# Reshaping a nanobody against a halobacterial methylase

The starting design was a 123-residue nanobody (VHH), modeled against a patch of helices and loops on its target, a Halobacteria methylase involved in ubiquinone/menaquinone biosynthesis. The structures and outcomes here are all computed predictions, plausible but untested by experiment.

Target sequence: MAEITAAEAYDRWFDNNKPLFDSEAQAIEAQLPETWTEGVEIGCGTGKFSERLGISRGVEPSEPMAQLAEDRGISVEQGTAEDLPLPADAVDLAALLGVVGYVADLADVFSELARVVSPGGHAVVAFLQADGAFADLYDTAANNGGYPDTLEWGDPYPLEMAKKATWRDVETVLSGLRAVGFTDMTTTQTLTQPIAEAIHTTEAPSTGHDEGSWIVVRAVRE

Starting design: QLQLVESGGGLVQAGGSLRLSCTASGFTYYMGWFRQGPGKEREFVASIDDSGSGIYYADSVKGRFTISRDNAKNTLYLQMNSLKSEDTAVYYCAAEEDGFFFSPLAAQQYDYWGKGTRVTVSS

Predicted starting complex, target first:
């Protein structure tokens, strides 16, 4: 058996979990503006969301992750969400997709979003909310050293990544974006079904944030 | 289990220099330096990936500190120049082994930690 890198395993996880990925991507897509001139995904990882959503630029601190994104045709600059390698007012769409749980200082990240998004541009922030079903599952699995066998999940989210997350609640994200000058915020949600069902069945997004594990915030830079 | 051992701390006058070292007992993918000053929370200082191309610094140390590594020796370095009293802290070496690395500034991204080496900057 050929060994694969952590970046390759992470990338393959999306392919092996297509119902979850499709649910998440549809919720993001519902919050994207119809068009943009300059869009960037911050923390683009291996570029799975960017490829699906048509975002052509990325920022990623991990060289192995960035290489996979570049192989997909994403133009990636190496950098952190807290100190973006982009000038002020550089983009009209900035997407932070599945990164909220992993950043050191969310306030610094949102300040960077406000700096790089031009007035009238959009930030789209997608994340697993604290105390939602999936965040609870991942915290429990990280504490137990494994997922329940009864879940029958063929390729579960890697424990190493679950251990590294700090899940944040929706009000923390909304208030943080507001504090740096984002307005006109709306939310969509998905992954409202029981986990055993959600891992096998794509779920269309709905408005709000009070039921789903996956929350997507769309905000406008004033 | 990966072991990290820091050395090179000490007492130095403001404006002076020190070089910290951290020897790892095995391969590491990402390494970094964090510090904790008296009465303060631990804060990020600098990080470097295994290729040396992904280098990040805290704003408070940019231009004064240089992180580097020698993969043949499994050793991480921090060259600290133009030291200030606010640089007084215990300096910790940290490592990420698995390649799952989303934010070099976040301490929780690092799996292994040294016991620290004390740097005291006097005026």
């Amino acid at each position: 058996m050929a060994e694969i890198t952590a970046a390759e395993a992470y990338d393959r996880w999306f392919d092996n979990n297509k119902p979850l990925f499709d649910s998440e991507a549809q919720a993001i897509e519902a919050q994207l503006p119809e068009t943009w001139t300059e869009g960037v995904e911050i923390g683009c990882g291996t570029g799975k969301f960017s490829e699906r959503l048509g975002i052509s630029r990325g920022v990623e601190p991990s060289e192995p992750m960035a290489q996979l994104a570049e192989d997909r045709g994403i133009s990636v600059e190496q950098g952190t969400a807290e100190d973006l390698p982009l000038p002020a007012d550089a983009v009209d769409l900035a997407a932070l997709l599945g990164v909220v749980g992993y950043v050191a200082d969310l306030a610094d990240v949102f300040s960077e979003l406000a700096r790089v998004v031009s007035p009238g541009g959009h930030a789209v922030v997608a994340f697993l909310q604290a105390d939602g079903a999936f965040a609870d599952l991942y915290d429990t699995a990280a504490n137990n050293g494994g997922y329940p066998d009864t879940l029958e999940w063929g390729d579960p989210y890697p424990l190493e990544m679950a251990k590294k997350a700090t899940w944040r609640d929706v009000e923390t994200v909304l208030s943080g974006l507001r504090a740096v000058g984002f307005t006109d915020m709306t939310t969509t949600q998905t992954l409202t079904q029981p986990i055993a069902e959600a891992i096998h069945t794509t779920e269309a997004p709905s408005t709000g944030h009070d039921e789903g594990s996956w929350i997507v915030v769309r905000a406008v830079r004033e | 289990q990966l072991q990290l051992v820091e050395s090179g701390g000490g007492l130095v006058q403001a404006g002076g220099s020190l070089r910290l070292s951290c020897t790892a007992s095995g391969f590491t993918y990402y390494m970094g330096w964090f510090r904790q000053g008296p009465g303060k929370e631990r804060e990020f200082v600098a990080s470097i990936d295994d290729s040396g191309s992904g280098i990040y610094y805290a704003d408070s140390v940019k231009g004064r500190f240089t992180i580097s590594r020698d993969n043949a020796k499994n050793t991480l370095y921090l060259q600290m120049n133009s030291l200030k009293s606010e640089d007084t802290a215990v300096y910790y070496c940290a490592a990420e082994e698995d390649g799952f690395f989303f934010s070099p500034l976040a301490a929780q991204q690092y799996d292994y930690w040294g016991k620290g080496t004390r740097v005291t900057v006097s005026s």

Residues are numbered sequentially along each chain, not by an antibody scheme. The binder's F100 and F102 lay on a hydrophobic patch formed by target A6, Y10, Y102 and M161. Binder E96 and D111 formed salt bridges with target K164, whose backbone hydrogen-bonded to binder Q108 and Q109. Elsewhere, binder Y56, P104 and L105 gathered around target T80, while binder S51 and S53 hydrogen-bonded to target E63.

Each step applied script-chosen replacements to the best design so far, called the baseline.

## Step 1: F100L

F100L versus the baseline: predicted binding was stronger. Leucine kept the phenylalanine's contacts with target A6, Y10 and M161 and its backbone hydrogen bond to target K164, and it also reached target E160. Binder Q108 lost its bond to the target K164 backbone. The smaller, branched side chain may have fitted the patch more comfortably than a flat ring. F100L was carried forward.

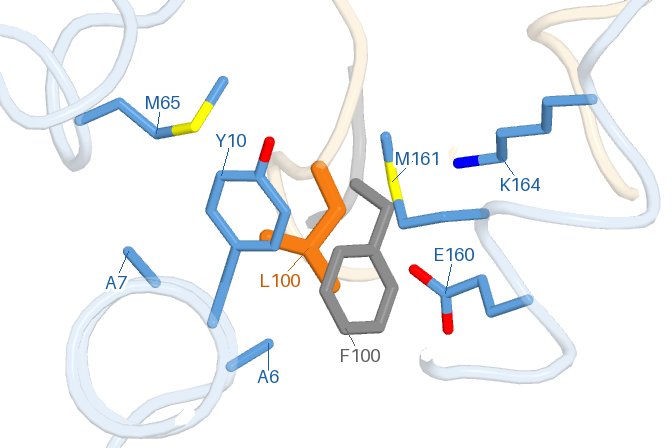
F100L beside target A6, Y10, E160 and M161, with the old side chain in gray, the new one in orange and target residues in blue. Throughout, dashed lines are the polar contacts of just the one model drawn; the text counts only contacts that most of the models share.

## Step 2: D50R + L105Y

With D50R + L105Y, predicted binding improved on the baseline. Binder D50 had sat near the equally negative target E63. Arginine only grazed that residue, so any benefit probably came from removing repulsion. Binder Y105 covered target T80 and E82 as leucine had, and binder D49 and S53 gained contacts with target E63, although some packing was lost elsewhere. Both replacements were kept, their separate contributions unknown.

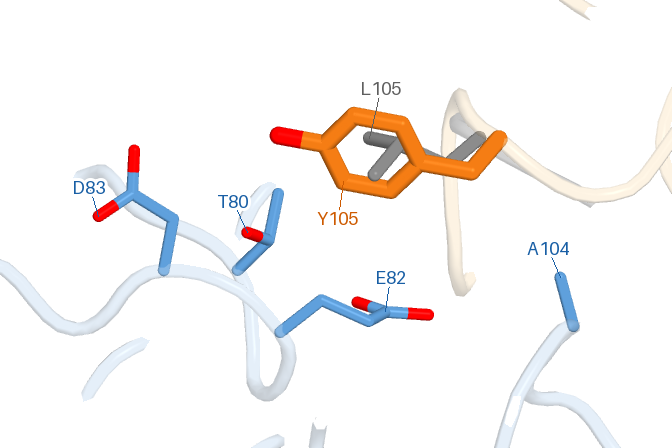
L105Y with target T80, E82, D83 and A104.

## Step 3: Y56Q + P104S

The calculations indicated that Y56Q + P104S strongly disfavored complex formation compared with the baseline. Both original residues had rested on target T80. Glutamine still did, but serine hardly reached it, and binder S53 lost its hydrogen bond to target E63. Trading two rings for flexible polar residues may have thinned the packing and loosened a loop that proline had stiffened. Neither was kept.

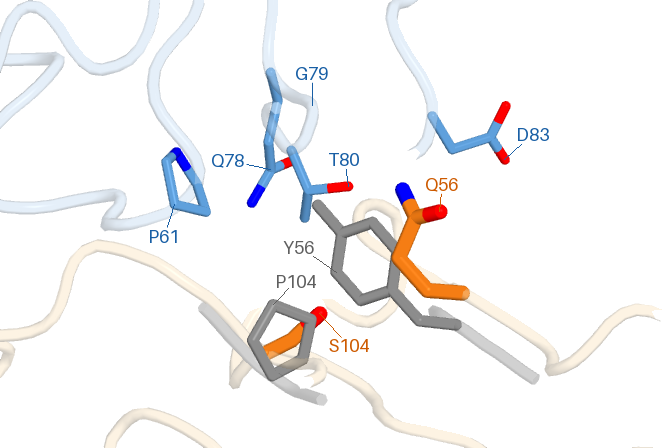
Y56Q + P104S with target P61, G79 and T80.

## Step 4: S53Q + Q109M

According to the prediction, the S53Q + Q109M variant bound worse than the baseline. Binder S53 had hydrogen-bonded to target E63 and Q78, whereas the longer glutamine merely brushed Q78. Methionine lay against target Y102 and K164 but could not reproduce binder Q109's bonds to their backbone. Neighboring Q108 also lost bonds to the target backbone. These polar losses were a plausible cause, and the baseline stood.

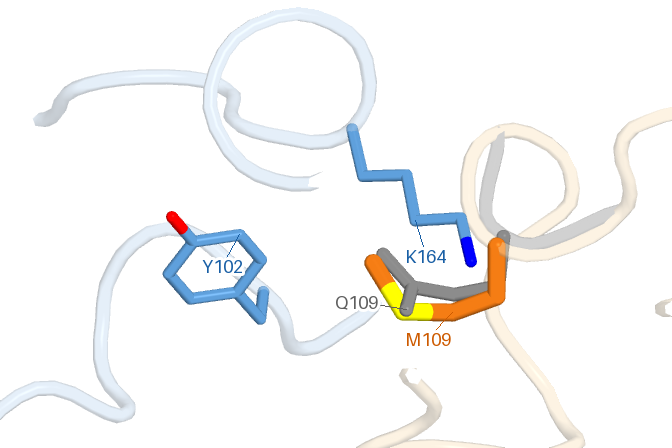
Q109M with target Y102 and K164.

## Step 5: Q108R

For the Q108R variant, predicted affinity stayed about level with the baseline. Like glutamine, arginine leaned on target K164 and hydrogen-bonded to target T166 and the A165 backbone, though the bond to the target K163 backbone disappeared. Both side chains are long hydrogen-bond donors, which may explain the even trade. The baseline retained Q108.

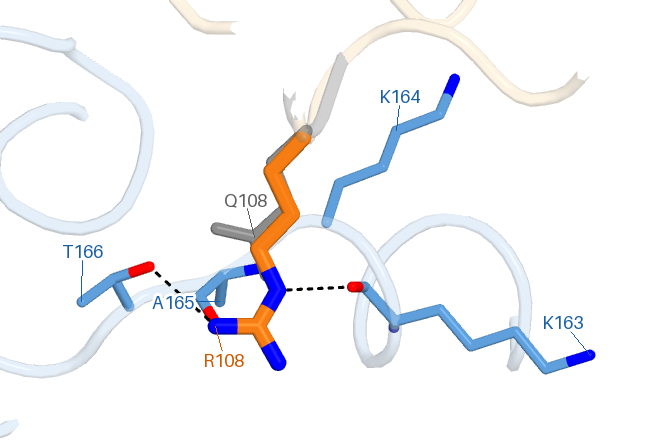
Q108R with target K163, K164, A165 and T166.

## Step 6: S51N + D98W

When S51N + D98W was modeled, the complex was greatly destabilized relative to the baseline. Asparagine gave up the serine's hydrogen bond to target E63, and binder Y30 lost contacts with target P61 and S62. Tryptophan removed a negative charge near target E160 but, for all its bulk, still packed only against target A6. Any relief from repulsion was apparently outweighed, and the pair was dropped.

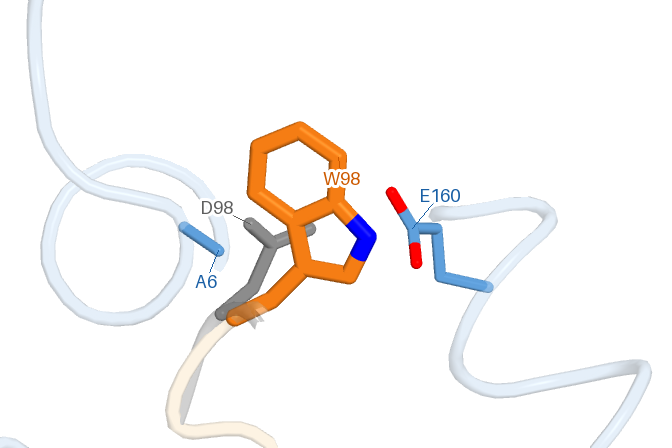
D98W with target A6 and E160.

## Step 7: F102P + Q108R + Q109F

F102P + Q108R + Q109F versus the baseline: predicted binding was far weaker. Binder F102 had spanned target M65, Y102 and M161; proline touched target P61 and Y102 but neither methionine. Binder F109 lacked the glutamine's bonds to the target backbone, and binder R108 sat near the positive target R168. Since Q108R alone had been about neutral, the other replacements, or the combination, were likelier causes. None was carried forward.

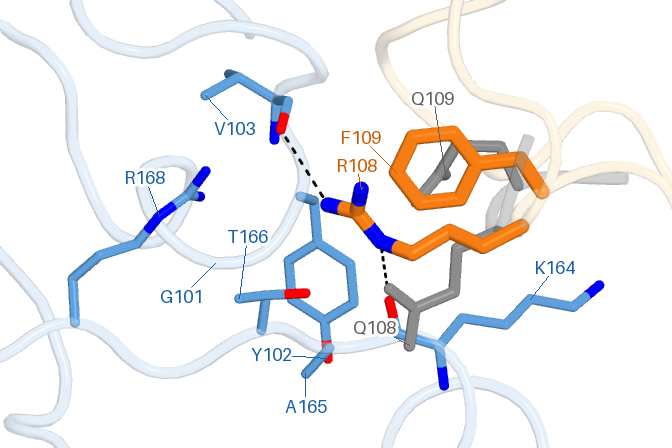
Q108R + Q109F with target Y102, V103, K164, T166 and R168.

## Step 8: L100F

With L100F, predicted binding deteriorated from the baseline. The restored phenylalanine kept all of leucine's contacts and added packing against target M65 and K164, but binder F102 lost its own contact with M65. The two rings may have competed for space. As in step 1, leucine was preferred, even though here it touched less of the target. L100 stayed.

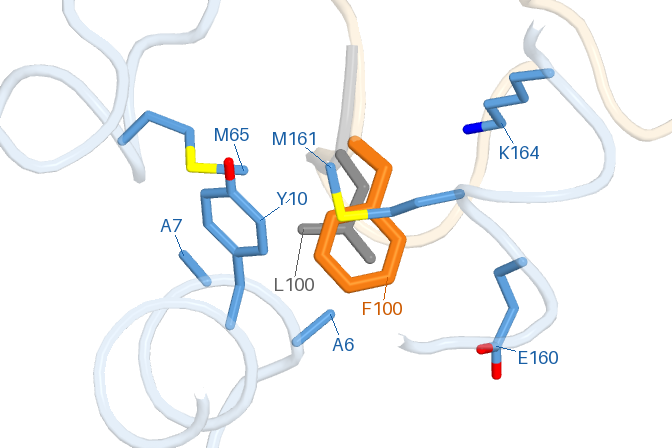
L100F with target A6, Y10, M65, M161 and K164.

## Step 9: D98L + L100F + Y105S

The calculations indicated that D98L + L100F + Y105S made complex formation much less favorable than for the baseline. Binder position 98 shifted its packing from target A6 to E160, and position 100 lost target Y10. Serine exchanged the tyrosine's packing against target T80 and E82 for a hydrogen bond to E82. L100F had already been unfavorable alone, and the lost packing may have deepened the drop. The baseline was unchanged.

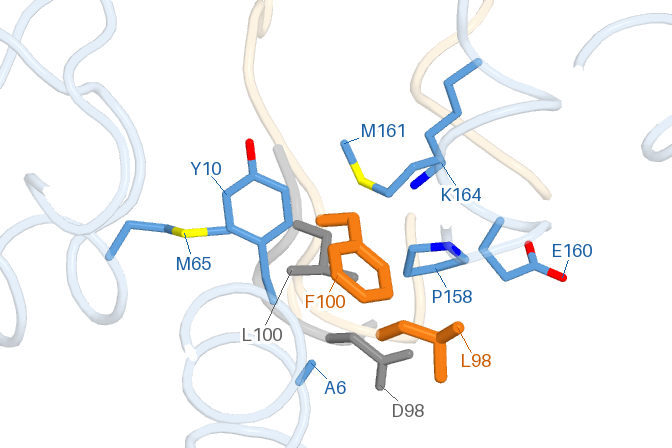
D98L + L100F with target A6, Y10, E160 and M161.

## Step 10: F102L

According to the prediction, the F102L variant bound about as well as the baseline. Leucine let go of target M65 but still lay against target Y102 and M161. This suggested that the position needed hydrophobic bulk more than an aromatic ring. With no clear gain, binder F102 remained.

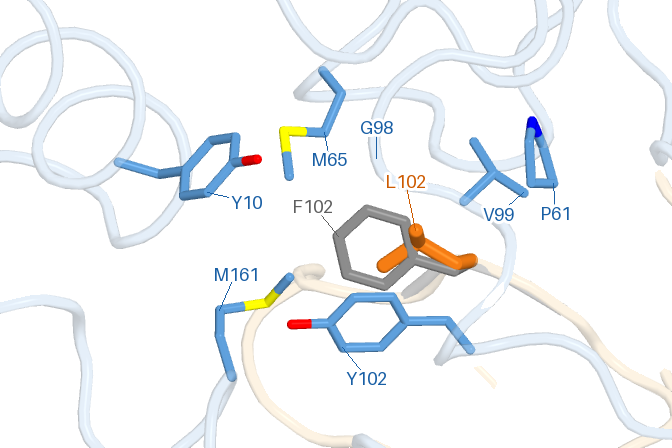
F102L with target M65, Y102 and M161.

## Step 11: Y30L + Q108R + Q109A

For the Y30L + Q108R + Q109A variant, predicted affinity rose above the baseline. Binder Y30 had contacted target P61, S62 and E63, while leucine found no lasting partner. Its neighbor Y29, however, gained hydrogen bonds to the side chain and backbone of target E63. Binder R108 held on to target K164 and A165 but not K163 or T166. Binder A109 lost the glutamine's contacts and bonded to target K164 through its own backbone.

With so much lost, the contacts did not fully explain the gain, though the new bonds from binder Y29 may have helped. All three replacements entered the baseline.

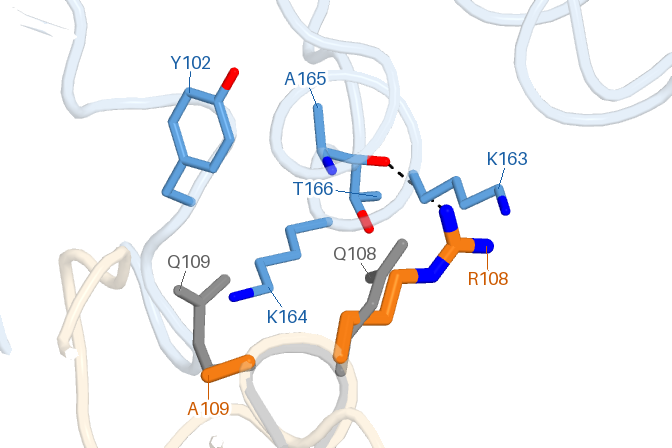
Q108R + Q109A with target Y102, K163, K164, A165 and T166.

## Step 12: G54P + F102I + A106L

When G54P + F102I + A106L was modeled, the complex was less stable than the baseline. Proline pressed against target Q78, which glycine had only skimmed. Isoleucine traded target M65 for V99, and leucine added target Y102 to the alanine's contact with A104. Meanwhile, hydrogen bonds disappeared from binder D49 to target Q78, from binder S51 to target E63, and from binder Y29 to the E63 backbone. The extra packing apparently failed to repay those losses, and the set was discarded.

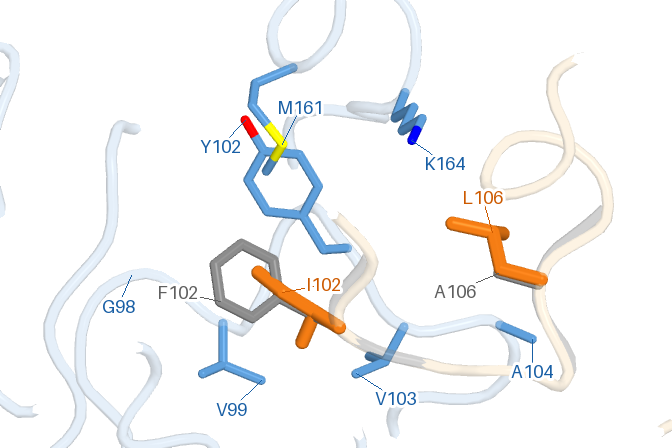
F102I + A106L with target V99, Y102, A104 and M161.

## Step 13: A106V

A106V versus the baseline: predicted binding was roughly equivalent. Valine kept the alanine's contact with target A104 and added target V103. A little more hydrophobic surface seemed to offer nothing useful here, so binder A106 stayed.

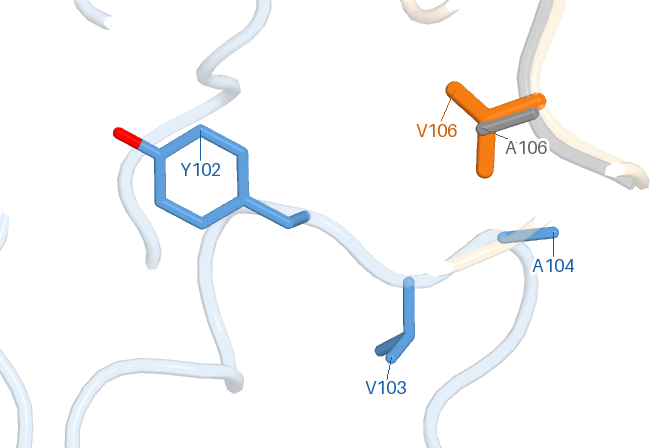
A106V with target Y102, V103 and A104.

## Step 14: Y29F + G99A + L100F

With Y29F + G99A + L100F, predicted binding declined from the baseline. Binder F29, lacking tyrosine's hydroxyl, still rested on target P64 but no longer hydrogen-bonded to target E63. Binder A99 kept the glycine's backbone bond to target S62 and also touched P64. Binder F100 again reached target M65 as binder F102 lost it, and gave up target A6, E160 and K164. L100F was a likely contributor, so the cost of removing the hydroxyl remained uncertain. None was kept.

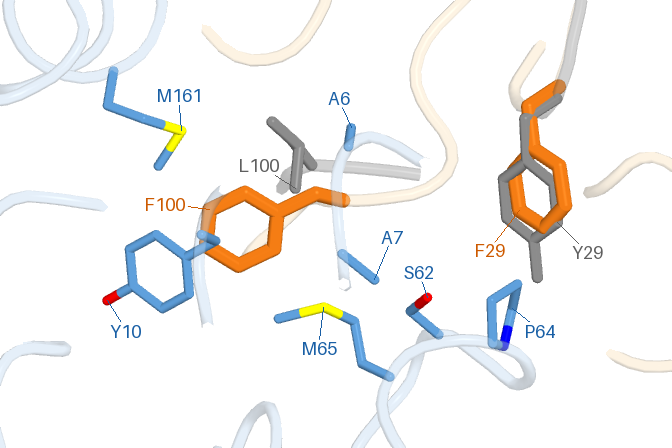
Y29F + L100F with target A6, Y10, P64, M65 and M161.

## The final design

The best design was the one from step 11, carrying Y30L + D50R + F100L + L105Y + Q108R + Q109A. It was predicted to bind far better than the starting nanobody.

Final sequence: QLQLVESGGGLVQAGGSLRLSCTASGFTYLMGWFRQGPGKEREFVASIDRSGSGIYYADSVKGRFTISRDNAKNTLYLQMNSLKSEDTAVYYCAAEEDGLFFSPYAARAYDYWGKGTRVTVSS

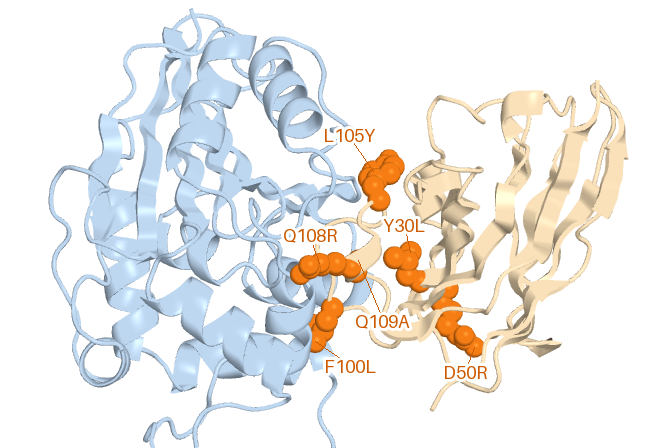
The final complex, with the target in pale blue, the binder in pale orange and side chains that differ from the start as orange spheres.

## What this target wants from a binder

On the hydrophobic patch around target Y10, M65, Y102 and M161, the predictions favored fit over size. Leucine beat phenylalanine at binder position 100 in both directions, the cleanest result of all. Position 102 accepted phenylalanine or leucine, while enlarging binder A106 to valine brought no clear gain.

Around target E63 and Q78, the favored designs offered hydroxyl groups at binder Y29, S51 and S53 and had no negative charge at position 50. Over target T80 and E82, they presented the rings of binder Y56, P104 and Y105. These preferences were less certain, because they came from combined replacements.

At target K164, the best design retained salt bridges from acidic binder E96 and D111, though neither was ever replaced. Binder position 108 tolerated glutamine or arginine. Alanine at 109 belonged to a favored combination, whereas methionine and phenylalanine appeared only in disfavored ones.

Overall, the predictions argued against a ring at binder position 100, longer side chains at 51 and 53, proline at 102, and small polar residues in place of the rings over target T80, with only the first tested alone. More contact did not reliably mean stronger predicted binding, and what a replacement did to its neighbors deserved as much attention as what it touched.